# A helical minibinder against a DUF2087 protein

The target is a DUF2087 domain-containing protein from Actinomycetes, and the sequence used here may represent one domain of it.

Target sequence: MVEGPLTESERREVLRACMADGRITAIPVRRAARLVLLDQVARAFEPGVRYSEAEVNAVLSGFSANVAVLRRGLVDEGFMERDRTRYWRCGGTVEV

Starting minibinder, 64 residues: MSRRARELIAYLRRLIRDPGGSEEDREFFRELIAIIEGGELSEREVVELRRYLEESVRAHRAAQ

Predicted structure:
């Protein structure tokens, strides 16, 4: 429900404002915009694959040195799930 | 806890006290404080997070 207000045009504007050359340049404070960023980051993870925390960190380090903030955000906002040892993608936009 | 980490927490608390902010924003800032206090960020990560937040504030002011 909350993610419904942003159009594709607005989504692209957010990403343009907070990313450059595949790296994060700002983390939006507004949750709606931050969800767009997190959705984009989640696309780097293959659905159906289980990752260790080290593997998640390696993927996230390509976007930002702030790996812990991104990793926590992905789980907290429902883009990824975890158990004691593994993470996996469970949400976000899937592109084919 | 490093000096830069303490300064970042103080900055986040200032943002939380800003009457113009939303409760969602304040929750985000509190979670960041918890991450910093938990010792999860390196010195480089503290510096980078500070820049991200300052850029977000600057972008907000420029939109006014």
């Amino acid at each position: 429900m909350v993610e419904g207000p942003l159009t594709e045009s607005e989504r692209r504007e957010v990403l343009r404002a907070c990313m450059a050359d595949g790296r994060i340049t700002a983390i939006p404070v507004r949750r709606a915009a931050r969800l767009v960023l997190l959705d984009q980051v989640a696309r780097a993870f293959e659905p159906g694959v289980r990752y260790s925390e080290a593997e998640v960190n390696a993927v996230l380090s390509g976007f930002s040195a702030n790996v812990a903030v991104l990793r926590r955000g992905l789980v907290d906002e429902g883009f990824m799930e975890r158990d004691r040892t593994r993470y996996w993608r469970c949400g976000g936009t899937v592109e084919v | 806890m490093s000096r830069r980490a303490r300064e970042l927490i103080a900055y986040l608390r200032r943002l939380i006290r800003d009457p113009g902010g939303s409760e969602e924003d304040r929750e985000f800032f509190r979670e960041l404080i918890a991450i910093i206090e938990g010792g999860e960020l390196s010195e480089r990560e503290v510096v980078e997070l500070r820049r991200y937040l300052e850029e977000s504030v600057r972008a907000h002011r420029a939109a006014q």

The target's site has two parts. A loop around I27 and V29 offers backbone groups and nonpolar surface, and leads into a helix bearing R31 and R34. A second loop, at A65 and N66, leads into a helix bearing A68, V69 and R72. The binder meets them with its second and third helices.

All structures and binding effects described here are computed predictions, with no laboratory measurement behind them. Each design makes one edit to the current lead, the best design so far, and is compared with it. The starting sequence is the first lead.

## The cleft between the target's loops

Y52Q, on the binder's third helix, increases predicted affinity. The tyrosine lies against target residues I24 through I27 and N66, with hydrogen bonds to S64 and the I24 backbone. Glutamine keeps the backbone bond, still touches A26 and I27, and bonds to N66 in place of S64. A slimmer polar side chain may fit this cleft more easily than a ring. This design becomes the current lead.

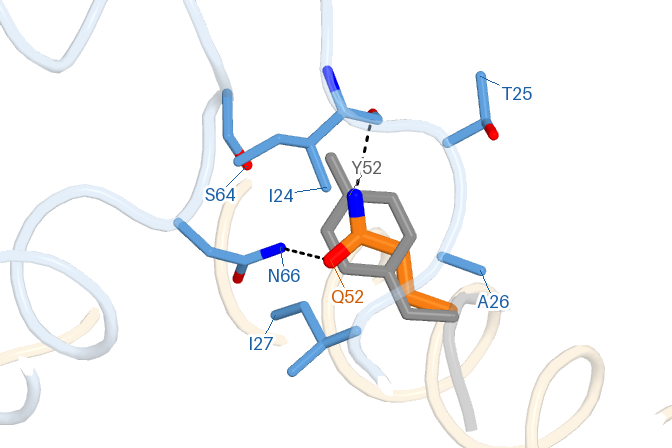
Binder edit Y52Q, with the old side chain in gray, the new one in orange, and target residues I24, T25, A26, I27, S64 and N66 in blue. The close-ups each come from a single predicted structure, whose polar contacts are dashed; the text follows the consensus of the predictions, so the two can differ.

## The surface around target V29 and R34

F28E, on the second helix, gives a poorer predicted binder. In the current lead, the phenylalanine rests on target I27, V29 and R34; with glutamate, the binder cannot be placed reliably. An acid might pair with R34, but that apparently does not make up for removing a ring from largely nonpolar surroundings.

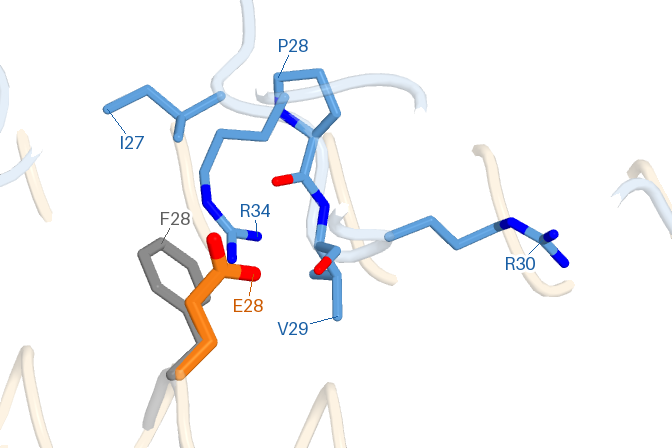
F28E laid onto the earlier design's pose, beside target I27, P28, V29, R30 and R34.

With F28M, the modelled interaction gets much weaker. Methionine is hydrophobic, yet no dependable binding arrangement emerges. Its flexible chain may be a poor substitute for a flat, rigid face against target V29 and R34.

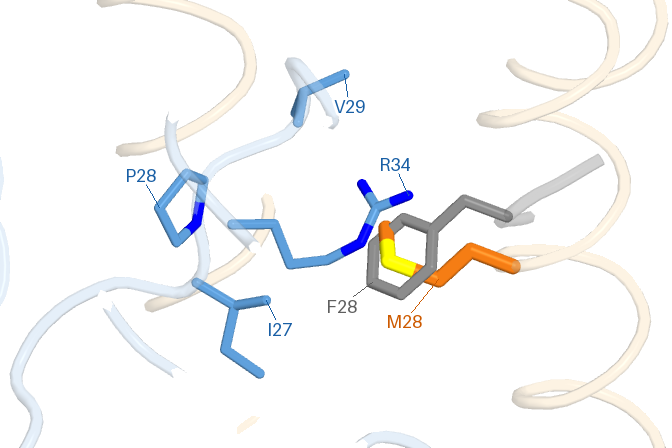
F28M with target I27, P28, V29 and R34.

F28S brings a predicted loss and leaves the binder's position uncertain. Serine is small and polar, and probably cannot cover the target surface that the ring spans. The current lead keeps F28.

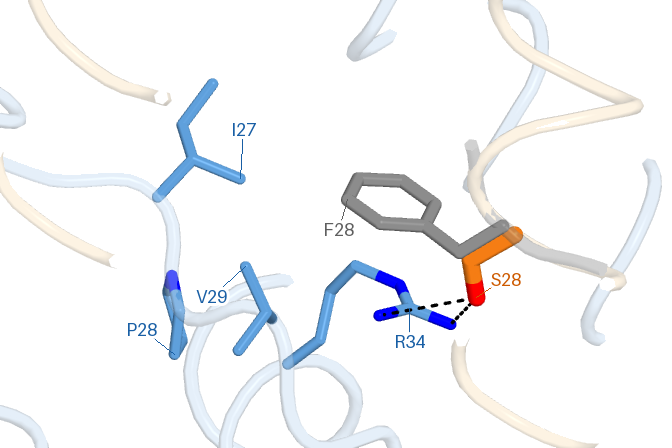
F28S near target I27, P28, V29 and R34.

## The patch around target V69

I35F, farther along the second helix, leaves predicted affinity about the same. Isoleucine touches target V69 and R72, and phenylalanine reaches A68 as well. Elsewhere, binder Q52 and E55 gain contact with target T25 and A26 respectively, while binder L49 stops leaning on target N66. These shifts may offset one another, and the edit is not carried forward.

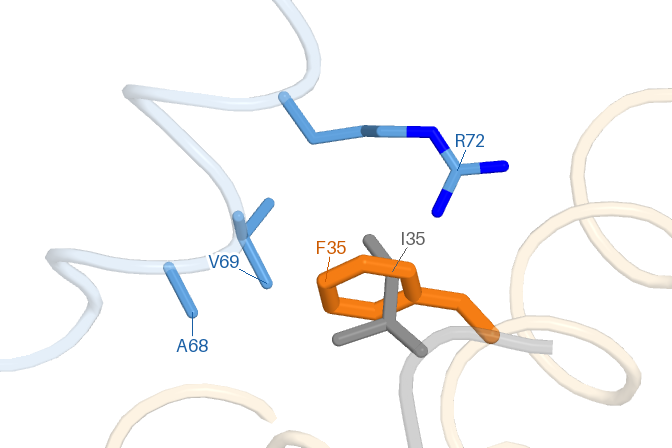
I35F beside target A68, V69 and R72.

L49R, on the third helix, sharply decreases predicted affinity. The leucine sits against target N66 and V69, and a backbone hydrogen bond also links it to N66. The arginine design has no well-defined complex, plausibly because a long, charged side chain is hard to accommodate against valine. Leucine stays.

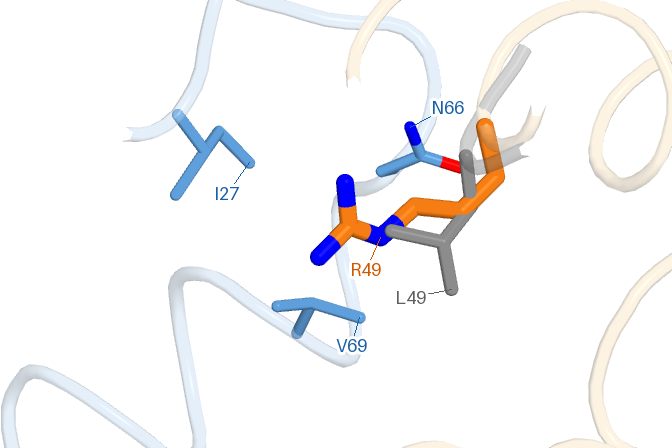
L49R with target I27, N66 and V69.

## The rim at target R31 and the adjoining loop

E24D, early in the second helix, makes no appreciable difference to predicted affinity. Glutamate lies along target R31 and forms a salt bridge with it, whereas the shorter aspartate only grazes it. That particular bridge therefore seems dispensable, at least while the negative charge remains. The current lead retains E24.

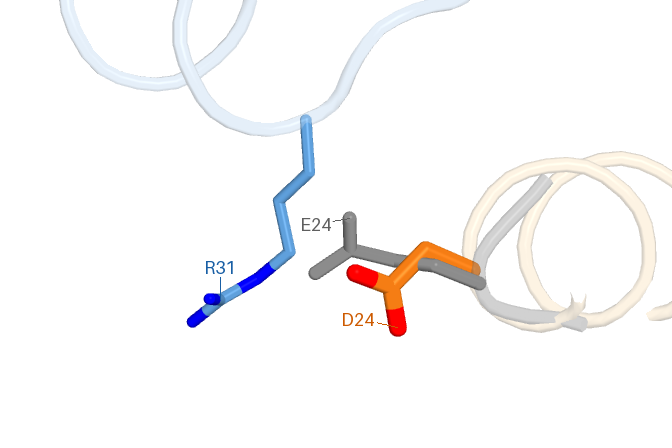
E24D next to target R31.

The S56L design, edited on the third helix, is expected to be a weaker binder. Serine hydrogen-bonds to the backbone of target I27, and the leucine variant has no trustworthy placement. Leucine lacks the hydroxyl for that bond, and its bulk may also crowd the loop. The edit is dropped.

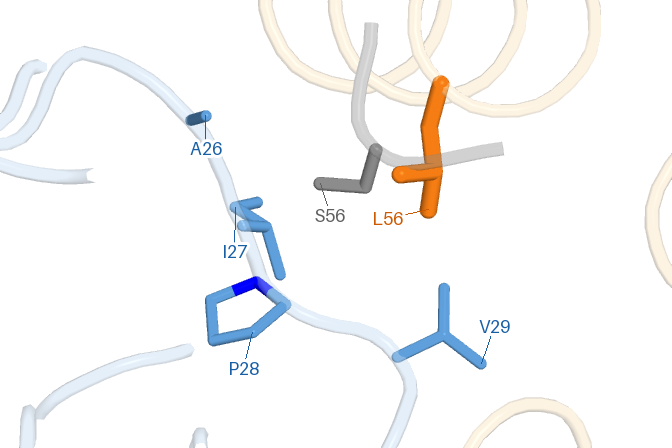
S56L beside target A26, I27, P28 and V29.

E24Y weakens the modelled interaction. It removes the acid that pairs with target R31, and the resulting complex is too uncertain to assign new contacts. Since aspartate is tolerated, either the lost charge or the added bulk could be responsible. Glutamate is kept.

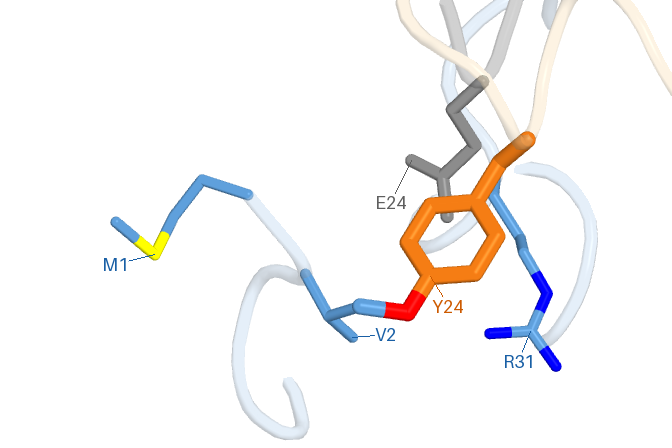
E24Y with target M1, V2 and R31.

## The nonpolar surface from target V29 to V69

F28I produces a large predicted loss. The ring's contacts with target I27, V29 and R34 give way to an unresolved binding mode. Isoleucine, like methionine, supplies nonpolar carbon without a flat face, which suggests that hydrophobicity alone is insufficient here. The edit is set aside.

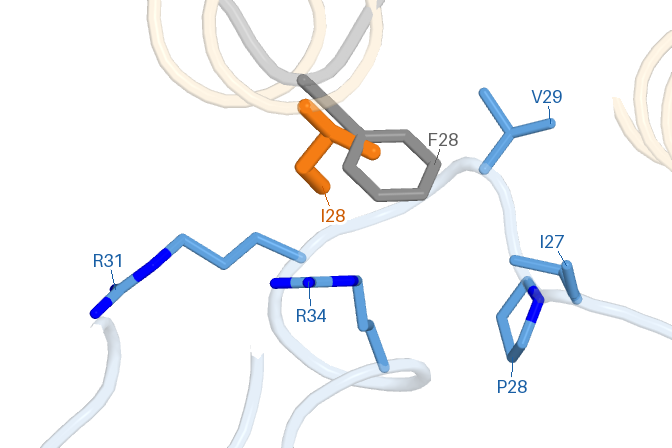
F28I among target I27, P28, V29, R31 and R34.

Predicted affinity decreases with L32A, one turn along the second helix. Leucine reaches target V69, while the alanine design settles into no reliable position. A methyl group is probably too short to fill that space, and the current lead keeps L32.

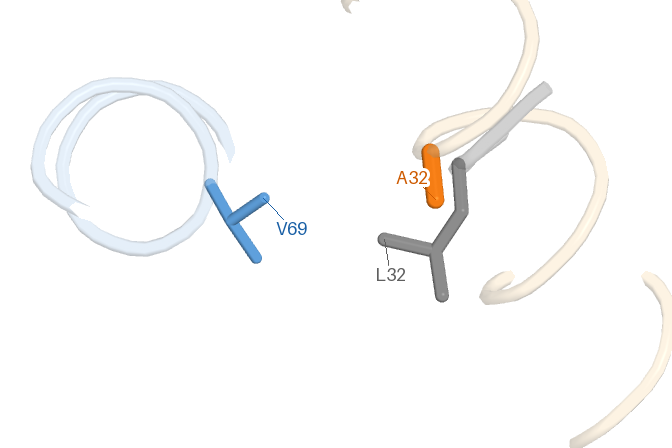
L32A opposite target V69.

F28W yields a comparable predicted binder. Tryptophan keeps the contact with target R34 and trades I27 and V29 for V69. It is the only replacement tried here that matches phenylalanine, pointing to a preference for an aromatic ring. The contacts do not explain why methionine and isoleucine fare worse than glutamate and serine. With no clear gain, F28 remains.

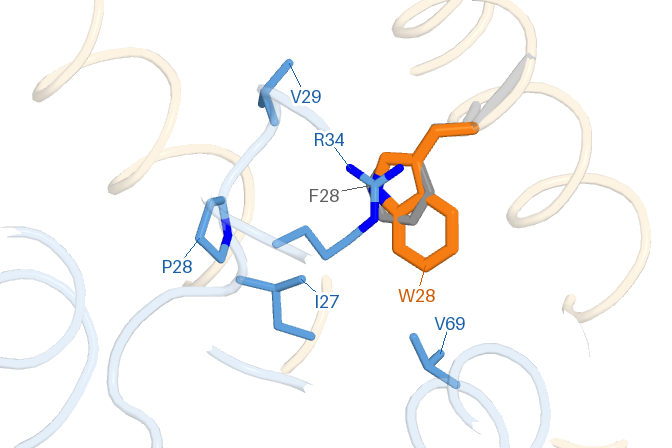
F28W with target I27, P28, V29, R34 and V69.

## The loops at target I27 and N66

Q52S brings a large predicted gain. Glutamine hydrogen-bonds to target N66 and the I24 backbone, and touches A26 and I27. Serine gives up these contacts and bonds to the I27 backbone, while binder E55 comes to rest on target A26. The small side chain may let the third helix sit more snugly against the loop, so that fit matters more than how much one residue touches. This design becomes the current lead.

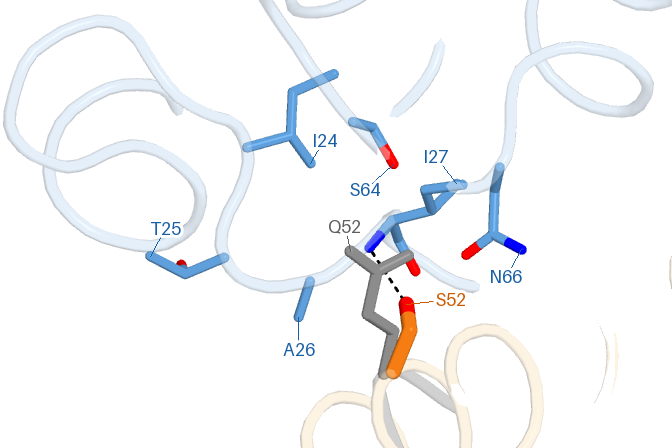
Q52S beside target I24, T25, A26, I27, S64 and N66.

L49W makes a far poorer predicted binder. Leucine in the current lead still contacts target N66 and V69, but with tryptophan the docking is uncertain. Arginine and tryptophan differ greatly in chemistry and are both larger than leucine, so limited room is a plausible shared cause. L49 is retained.

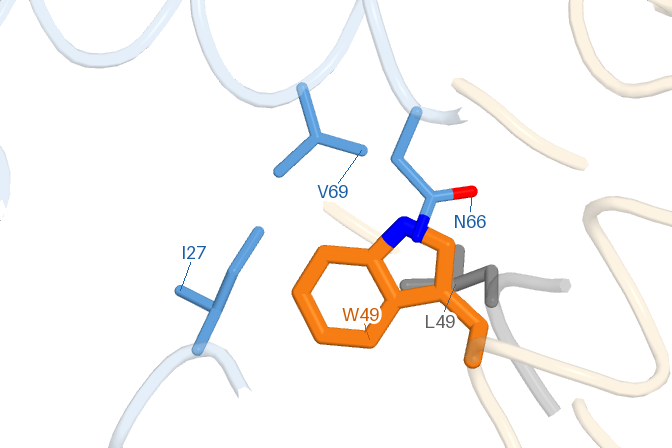
L49W near target I27, N66 and V69.

With S52W, predicted affinity decreases steeply. The hydroxyl that bonds to the target's I27 backbone is gone, and no convincing complex emerges. Together with the progression from tyrosine to glutamine to serine, this suggests that the cleft favors a small polar residue. Serine stays.

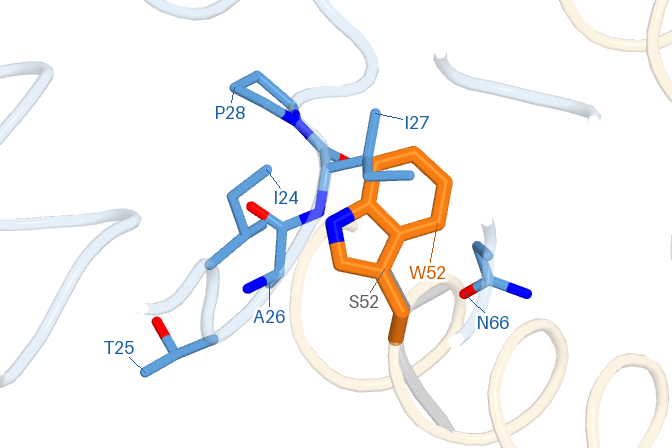
S52W laid onto the earlier design's pose, with target I24, T25, A26, I27, P28 and N66.

## The helix face at target A68 and R72

I35M makes the modelled interaction stronger. Methionine preserves isoleucine's contacts with target V69 and R72 and adds A68. Phenylalanine also reaches A68 without a predicted gain, so that contact alone is unlikely to be the explanation. A flexible chain may follow the helix surface better, although the comparison is imperfect because the phenylalanine design carries Q52 and this one carries S52. The edit is carried forward.

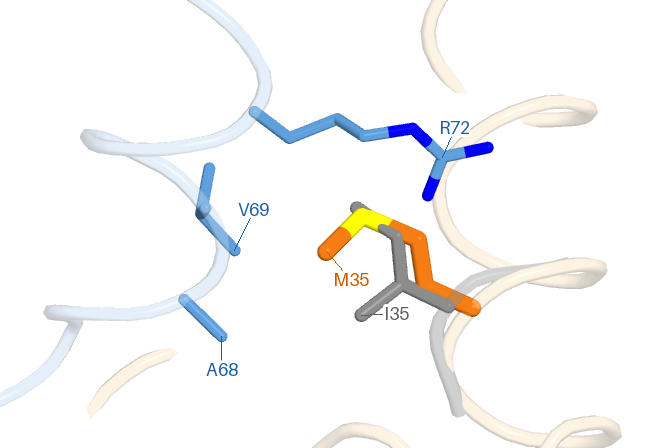
I35M against target A68, V69 and R72.

## The interface as a whole

The best design overall carries I35M and Y52S relative to the start, and is expected to be a much stronger binder.

Final sequence: MSRRARELIAYLRRLIRDPGGSEEDREFFRELIAMIEGGELSEREVVELRRSLEESVRAHRAAQ

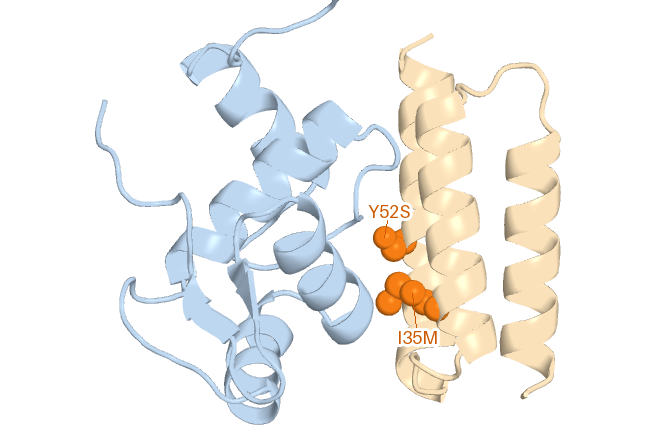
The whole final complex, with the target in pale blue, the binder in pale orange, and the side chains changed by I35M and Y52S as orange spheres.

The predictions favor a binder that pairs small hydrogen-bonding residues with well-fitted nonpolar ones. On the third helix, serines at 52 and 56 meet the backbone of target I27, and leucine at 49 fits against target N66 and V69. On the second helix, the preferred residues are an aromatic at 28 beside target R34, leucine at 32 against target V69, and methionine at 35 across target A68, V69 and R72. At the rim, either acidic residue serves at binder position 24, near target R31.

The predictions disfavor bulky side chains at binder positions 52 and 56, arginine or tryptophan at 49, loss of the ring at 28, shortening 32 to alanine, and tyrosine at 24. Across this site, they appear to reward side chains that match the available space more than side chains that simply touch more of the target.